# Mutating a minibinder against the TGS domain of threonine--tRNA ligase

The target is the TGS domain of threonine--tRNA ligase from Acidobacterium capsulatum. The site consists mainly of strands and loops, where hydrophobic side chains lie among charged ones.

Target sequence: KQIQVTLPDGTVKTFPAGTTPFQVAESISPRLAQAAVVARIQTTQPAAATVTAGSEADSKTASEAAMYSAADPGAPRLVDLSTPLEEDVQLALLT

Starting design, a helical minibinder of 65 residues: SSEDKEKEELLEKIAPALAETVESRFGISKEEFYRQIDERGIKAVLFEYAEKLGLPRLARFLKNI

Co-folded model of the target and the binder:
Amino acid sequence: KQIQVTLPDGTVKTFPAGTTPFQVAESISPRLAQAAVVARIQTTQPAAATVTAGSEADSKTASEAAMYSAADPGAPRLVDLSTPLEEDVQLALLT
Amino acid sequence: SSEDKEKEELLEKIAPALAETVESRFGISKEEFYRQIDERGIKAVLFEYAEKLGLPRLARFLKNI
């Protein structure tokens, strides 16, 4: 399984599931990997509400998406650089 | 100095994310988290929770500033 890791500048990189924030940092630069103190991740907001849209069903899907987004929006959280990433995330390496 | 400003900016980024994580993991409200910061200082509180959450690189960073 592959995951998409979105960086703060909007760049999206693909990694195998289980890749750590440290490994992501190394792929950008070894200096970044050495300087980072913690990773901030947020689950990428799925486009499921918009992807399931047929033309005429958008309003119904939008209502369900609004209901679900209130319940579990994927709040940002701090994880160690050695924490394996198992799903698509927005990742910031805090230095 | 500019190094102190950069560290302060980093702490301002970390505090809200840590507050969210602490609330989720330990059930401590964000209001209580920020009250502790007002009482004990941002470095002391962030260090304590970094250790409790198992964030050793963050804890080491906070110890050194």

At the start, binder helix 1 lies against target Arg40, Ala75, Leu78 and Leu94. Helix 4 and the loop before it meet target Phe22, Val37, Val38 and the stretch from Val79 to Leu81. All structures are predicted, and each effect comes from comparing computed interfaces, not from measurement.

## Candidate 1: L18M

L18M gives a slight predicted gain. In binder helix 1, Leu18 rests against target Leu78, and Met18 keeps that partner. The unbranched, more flexible methionine may settle against it a little more comfortably. The mutation is carried forward.

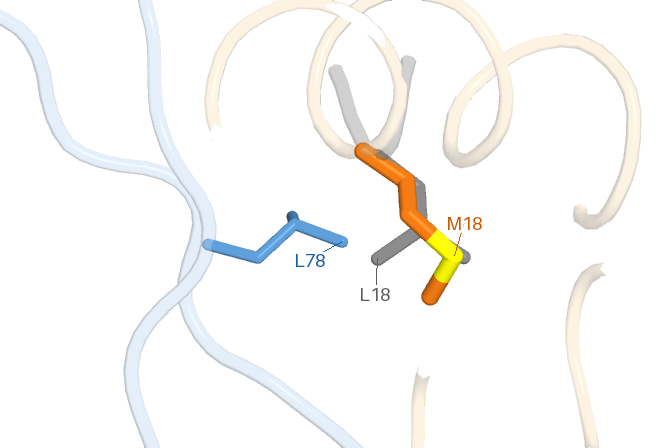
L18M beside target Leu78, with the old side chain in gray, the new one in orange and the target in blue. Throughout, dashed lines are the polar contacts of just the one model drawn; only those that persist from model to model count as bonds in the text.

## Candidate 2: F61D

F61D is predicted to impair binding. Binder residue 61, in helix 4, touches target Val37 before and after, but a carboxylate is probably a poor substitute for an aromatic ring beside a nonpolar valine. New helix 1 contacts with target Leu94 and Pro76 do not compensate, and Phe61 stays.

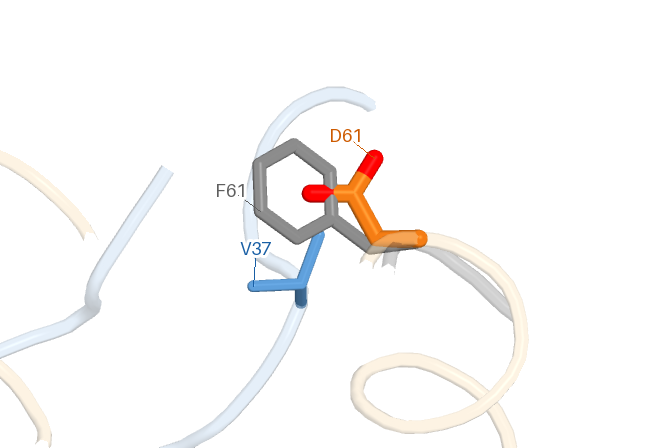
F61D next to target Val37.

## Candidate 3: P56A

With P56A, the design ranks higher. Binder Pro56, at the start of helix 4, leans on target Asp80, whereas Ala56 hydrogen bonds to it through the backbone. Proline has no amide hydrogen to donate, so supplying one is a likely source of the gain. Binder Arg57 also adds hydrogen bonds to target Asp80 and the Gln34 backbone, and binder Leu58 now packs against target Val37. Ala56 is kept.

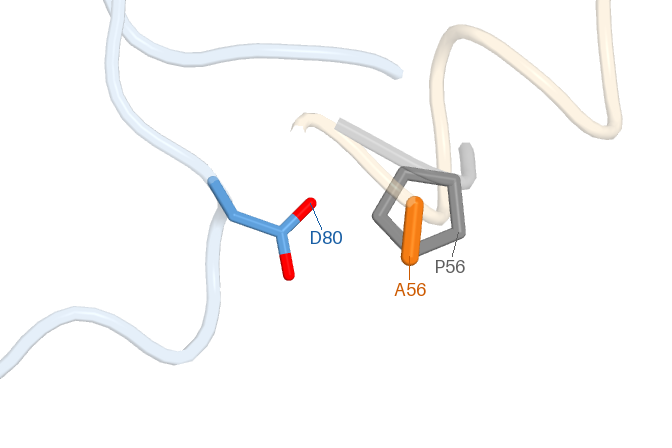
P56A with target Asp80.

## Candidate 4: K13E, I28V, I42A and A56K

Together, K13E, I28V, I42A and A56K leave the ranking essentially unchanged. In helix 1, binder Glu13 still touches target Leu94 and adds a salt bridge to target Arg40. Binder Lys56 preserves the backbone bond to Asp80, while residues 28 and 42 have no stable target partner. Packing lost elsewhere, against target Val38, Arg77 and Leu94, may offset the salt bridge. None of the mutations is kept.

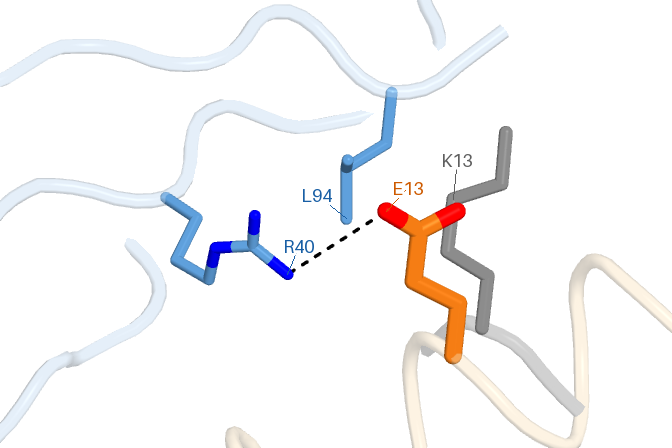
K13E with target Arg40 and Leu94.

## Candidate 5: D38R, F61W and K63E

The predicted effect of D38R, F61W and K63E is slightly positive. Binder Trp61 covers target Val37 as phenylalanine did, and its larger ring may suit that nonpolar surface. Binder residues 38 and 63, in helices 2 and 4, make no lasting contact with the target, but their contribution cannot be separated out. All three mutations go forward.

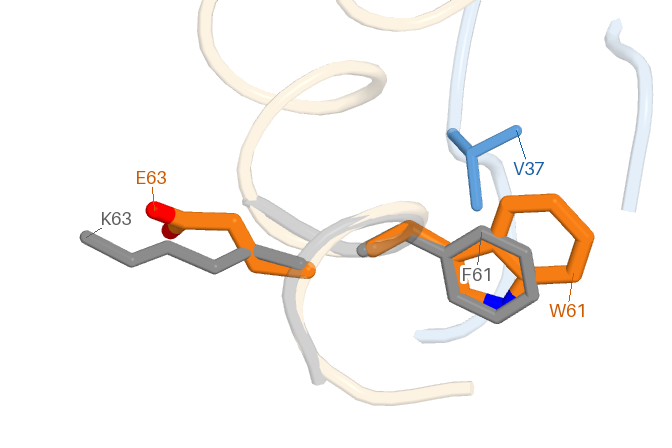
F61W and K63E, shown with target Val37.

## Candidate 6: K7R, L11I, I42A and I65N

Combining K7R, L11I, I42A and I65N brings a predicted loss. These binder positions, in helix 1, helix 3 and the chain's end, do not steadily engage the target in either form. At target Arg77, a hydrogen bond from binder Ser24 appears and packing from Thr21 disappears. The contacts do not clearly explain the loss, and the set is dropped.

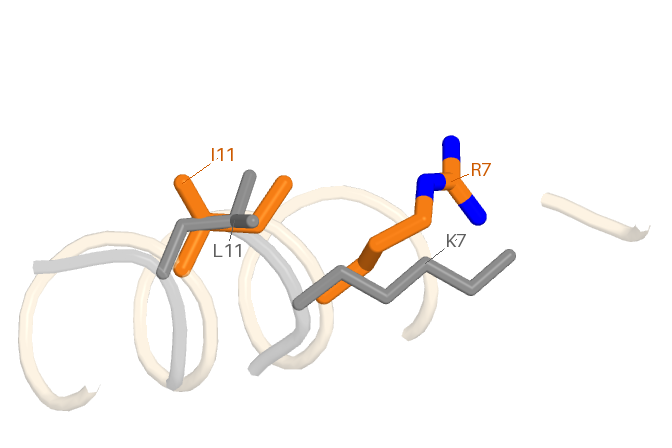
K7R and L11I, with no target residue near enough to draw.

## Candidate 7: E9R, E23R, E51R and A59V

The set E9R, E23R, E51R and A59V is predicted to improve binding. No direct contact accounts for this, since none of these residues holds on to the target before or after. The arginines in binder helices 1 and 3 make the net charge much more positive, and Val59 adds bulk to helix 4. Long-range electrostatics or internal packing could be responsible. All four join the best design so far.

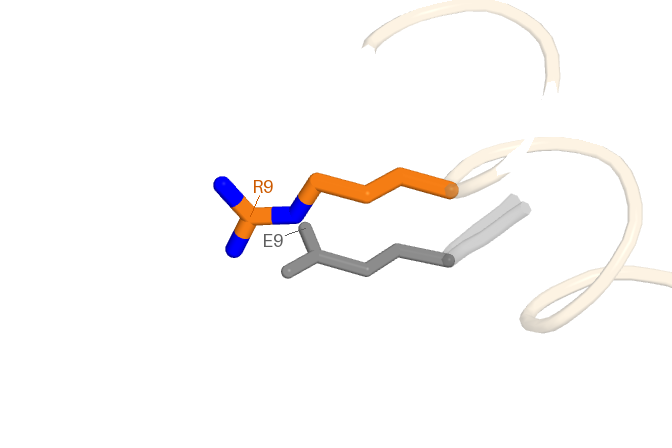
E9R, with no target residue close enough to show.

## Candidate 8: M18Y, E20G, L55K and R57F

M18Y, E20G, L55K and R57F produce a large predicted loss. Beforehand, binder Met18 and Glu20 touch target Leu78 and Pro76, respectively. Binder Leu55 sits against target Val38, Leu78 and Val79, and Arg57 bonds to the backbone of target Ala33 and Gln34. Afterwards the binder cannot be placed reliably, so new contacts are unknown. A lysine amid nonpolar residues, a bulky tyrosine and a helix-weakening glycine are all plausible causes. The set is discarded.

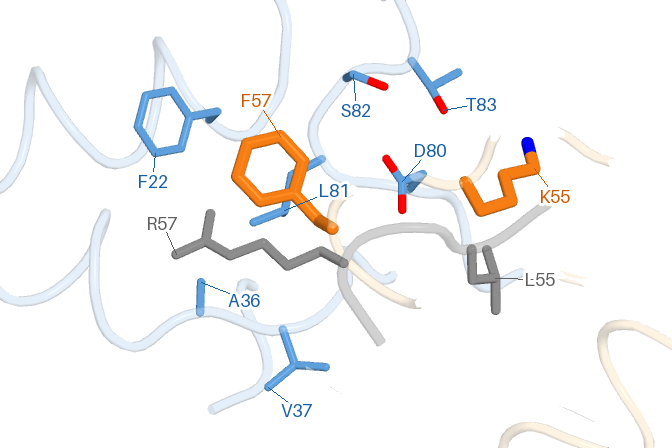
R57F and L55K with target Phe22, Ala36, Val37, Asp80, Leu81, Ser82 and Thr83.

## Candidate 9: E48D

E48D has no appreciable predicted effect. The mutation shortens a side chain in binder helix 3 while preserving its charge, and neither version has a persistent target contact, which fits the neutral result. Glu48 remains.

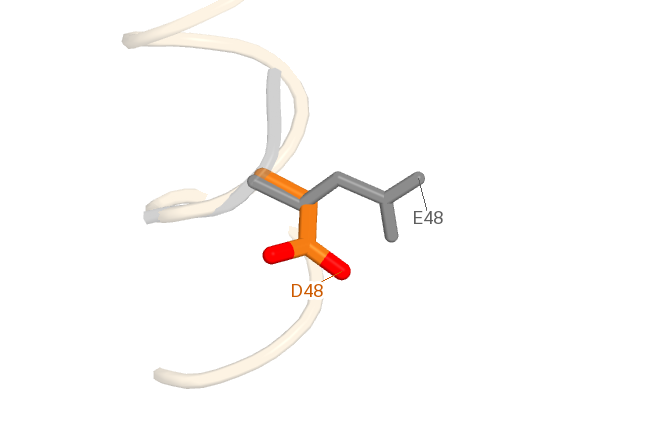
E48D, with no target residue within drawing range.

## Candidate 10: L58Y

L58Y ranks far lower than the best design so far. In helix 4, binder Tyr58 retains leucine's backbone-to-backbone hydrogen bond with target Val37 and its packing against Val37 and Val38. The differences appear in helix 1, where Leu10 leaves target Val37 and Leu94 while Lys13 and Ile14 pick up contacts. The larger, more polar ring may fit only by shifting the binder. Leu58 is retained.

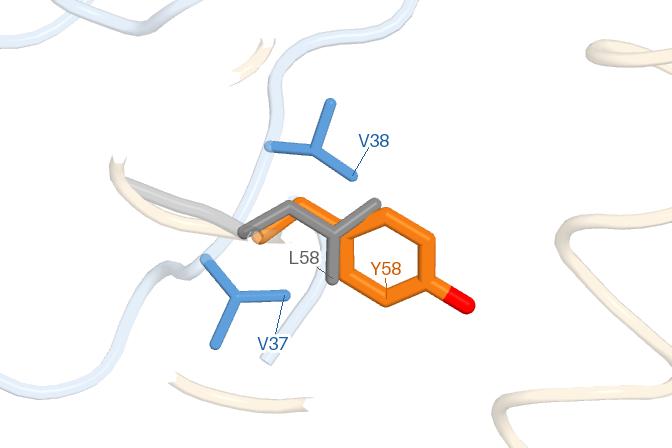
L58Y against target Val37 and Val38.

## Candidate 11: A17V, M18Y and L58Y

For A17V, M18Y and L58Y, the predicted effect is strongly negative. Binder Ala17 and Met18 originally meet target Leu78, and Leu58 meets target Val37 and Val38. With all three enlarged, the predicted placement is too uncertain to read contacts from. Crowding is a reasonable guess, but L58Y alone already gives a large loss, so this says little about the other two. None is adopted.

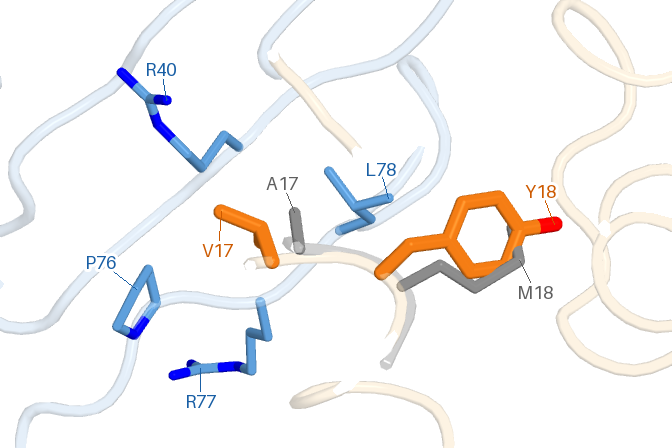
A17V and M18Y near target Arg40, Pro76, Arg77 and Leu78, with the old binder superimposed on the new pose.

## Candidate 12: L10Q, I14Q and A17V

L10Q, I14Q and A17V are predicted to impair binding severely. In helix 1, binder Leu10 lies against target Val37, Leu94 and Thr95, whereas Gln10 only grazes Thr95. Gln14 keeps faint contact with target Leu78 and Leu94 but no longer reaches Val37 or Val38. Val17 extends its reach from target Leu78 to Arg40 and Arg77, and binder Arg57 loses its backbone bond to Asp80. Polar glutamines probably suit this hydrophobic patch poorly, although Val17 may share the blame. The set is rejected.

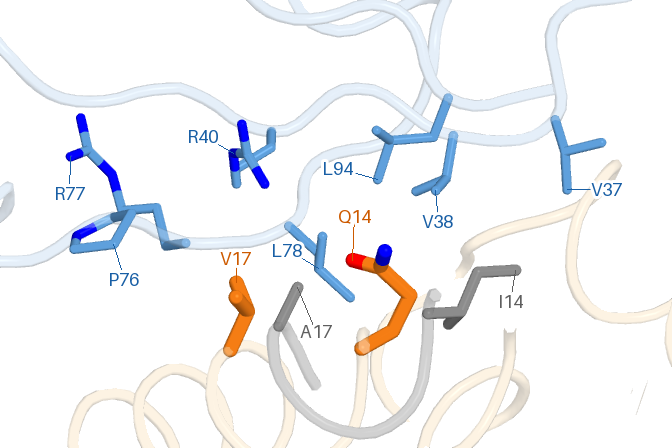
A17V and I14Q with target Val37, Val38, Arg40, Pro76, Arg77, Leu78 and Leu94.

## Candidate 13: D4E, F26L and W61F

With D4E, F26L and W61F, the design ranks about level. Binder residues 4 and 26, in helix 1, have no steady partner on the target, and Phe61 takes over tryptophan's contact with target Val37. Either aromatic ring seems acceptable, which cautions against crediting tryptophan alone for candidate 5. The best design so far is unchanged.

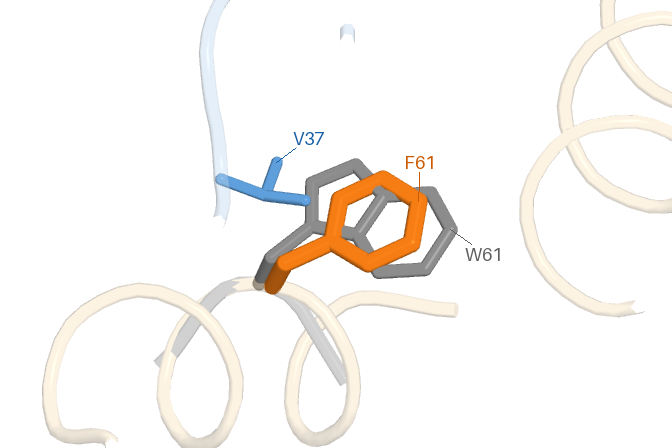
W61F beside target Val37.

## Candidate 14: L55M

A predicted loss follows L55M. From the loop before helix 4, binder Leu55 contacts target Val38, Leu78 and Val79, while methionine trades Val38 for Asp80. The backbone bond from binder Arg57 to Asp80 also disappears, and helix 1 contacts rearrange. Leucine's branched shape may fill this spot better, and it stays.

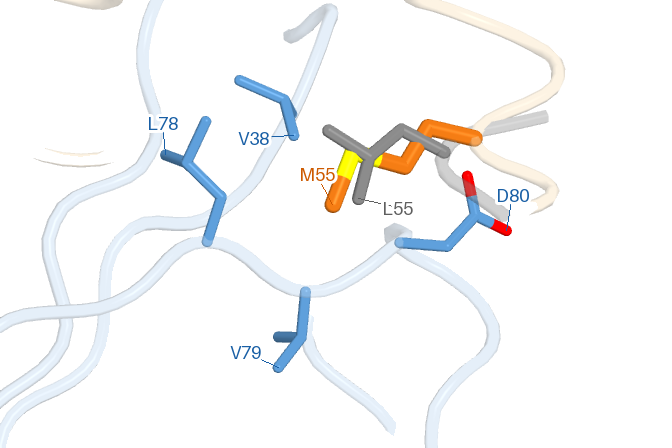
L55M among target Val38, Leu78, Val79 and Asp80.

## Candidate 15: M18F

M18F ranks much lower. Binder Phe18 still touches target Leu78, but Leu10 loses target Val37 and Leu94, and binder Glu20 comes close to the like-charged target Asp72. A rigid ring may displace helix 1 where leucine and methionine fit, a reading consistent with both candidates containing Tyr18. Met18 is retained.

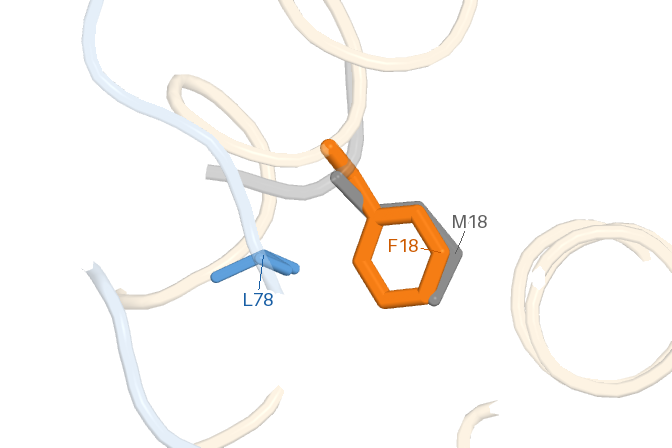
M18F next to target Leu78.

## Candidate 16: E20K

The predicted effect of E20K is neutral. Binder residue 20, in helix 1, rests against target Pro76 with either charge, suggesting that charge matters little to this contact. Added helix 1 packing against target Val38, Arg40 and Leu94 brings no clear benefit, and Glu20 stays.

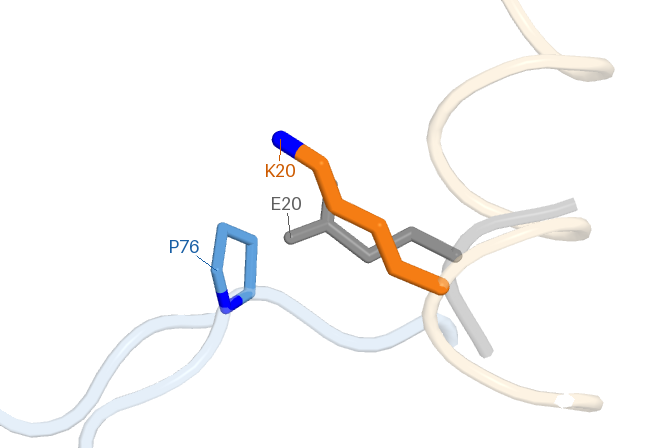
E20K with target Pro76.

## Candidate 17: W61I

W61I leads to a large predicted loss. Binder Ile61 still reaches target Val37, but binder Leu10 loses its packing against target Val37, Leu94 and Thr95. Since aspartate also fares poorly at position 61 while phenylalanine is tolerated, hydrophobicity alone seems insufficient. A broad ring may help support the neighboring packing. Trp61 is kept.

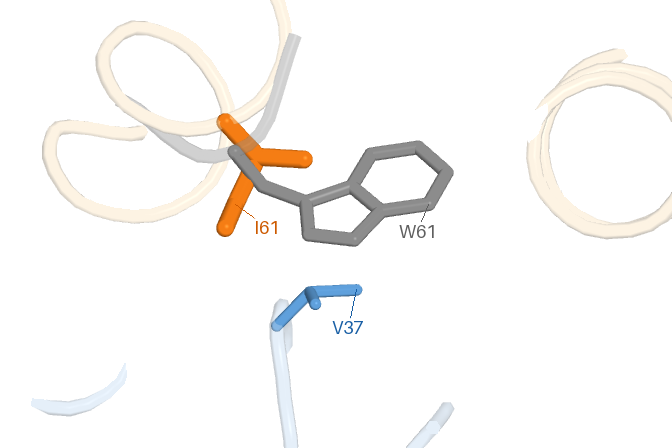
W61I alongside target Val37.

## Candidate 18: R57Y

R57Y is predicted to improve binding. In helix 4, binder Tyr57 gives up arginine's hydrogen bonds to the backbone of target Ala33 and Gln34, along with its Val37 contact. It keeps target Leu81 and the backbone bond to Asp80, and gains target Phe22. Binder Ile14 also settles against target Val38. Ring packing with Phe22 and Leu81 plausibly outweighs the lost polar bonds. The mutation is accepted.

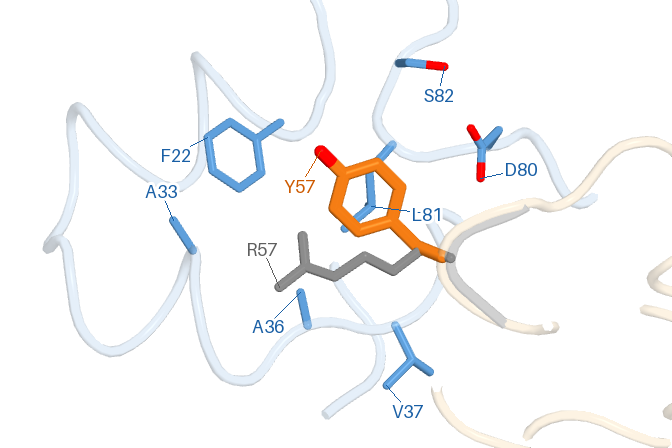
R57Y with target Phe22, Ala33, Ala36, Val37, Asp80, Leu81 and Ser82.

## The final design

Candidate 18 is the best design overall and ranks far higher than the start, with a confidently predicted interface. It carries E9R, L18M, E23R, D38R, E51R, P56A, R57Y, A59V, F61W and K63E.

Final sequence: SSEDKEKERLLEKIAPAMAETVRSRFGISKEEFYRQIRERGIKAVLFEYARKLGLAYLVRWLENI

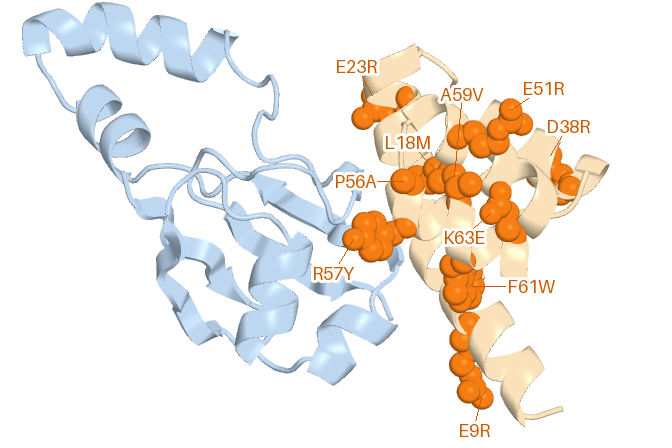
The final complex, with the target in pale blue, the binder in pale orange and side chains that differ from the start as orange spheres.

## What this target wants from a binder

The predictions favor closely fitted hydrophobic packing, supported by backbone hydrogen bonds. In and just before binder helix 4, they prefer leucine at 55 against target Val38, Leu78 and Val79, and a residue with a free backbone amide at 56, such as alanine, to bond with target Asp80. They also favor tyrosine at 57 against target Phe22 and Leu81, leucine at 58 with its backbone bonded to target Val37, and tryptophan or phenylalanine at 61 over that same valine.

In binder helix 1, the highest-ranking design keeps nonpolar Leu10 and Ile14 on the patch formed by target Val37, Val38 and Leu94, and small Ala17 beside target Leu78, though these three are tested only in combinations. Methionine is slightly preferred to leucine at 18. Binder Thr21 bonds to the Leu78 backbone but is never varied. Arginines at binder positions 9, 23 and 51 with valine at 59 are favored as a group, for reasons the contacts do not reveal.

The predictions argue against proline at binder position 56, aromatic rings at 18, tyrosine at 58, methionine at 55, aspartate or isoleucine at 61, and probably polar residues at 10 and 14. A substitution can keep its own contacts and still rank much lower, often as binder Leu10 loses its packing, so each side chain is best judged by the fit of the whole interface.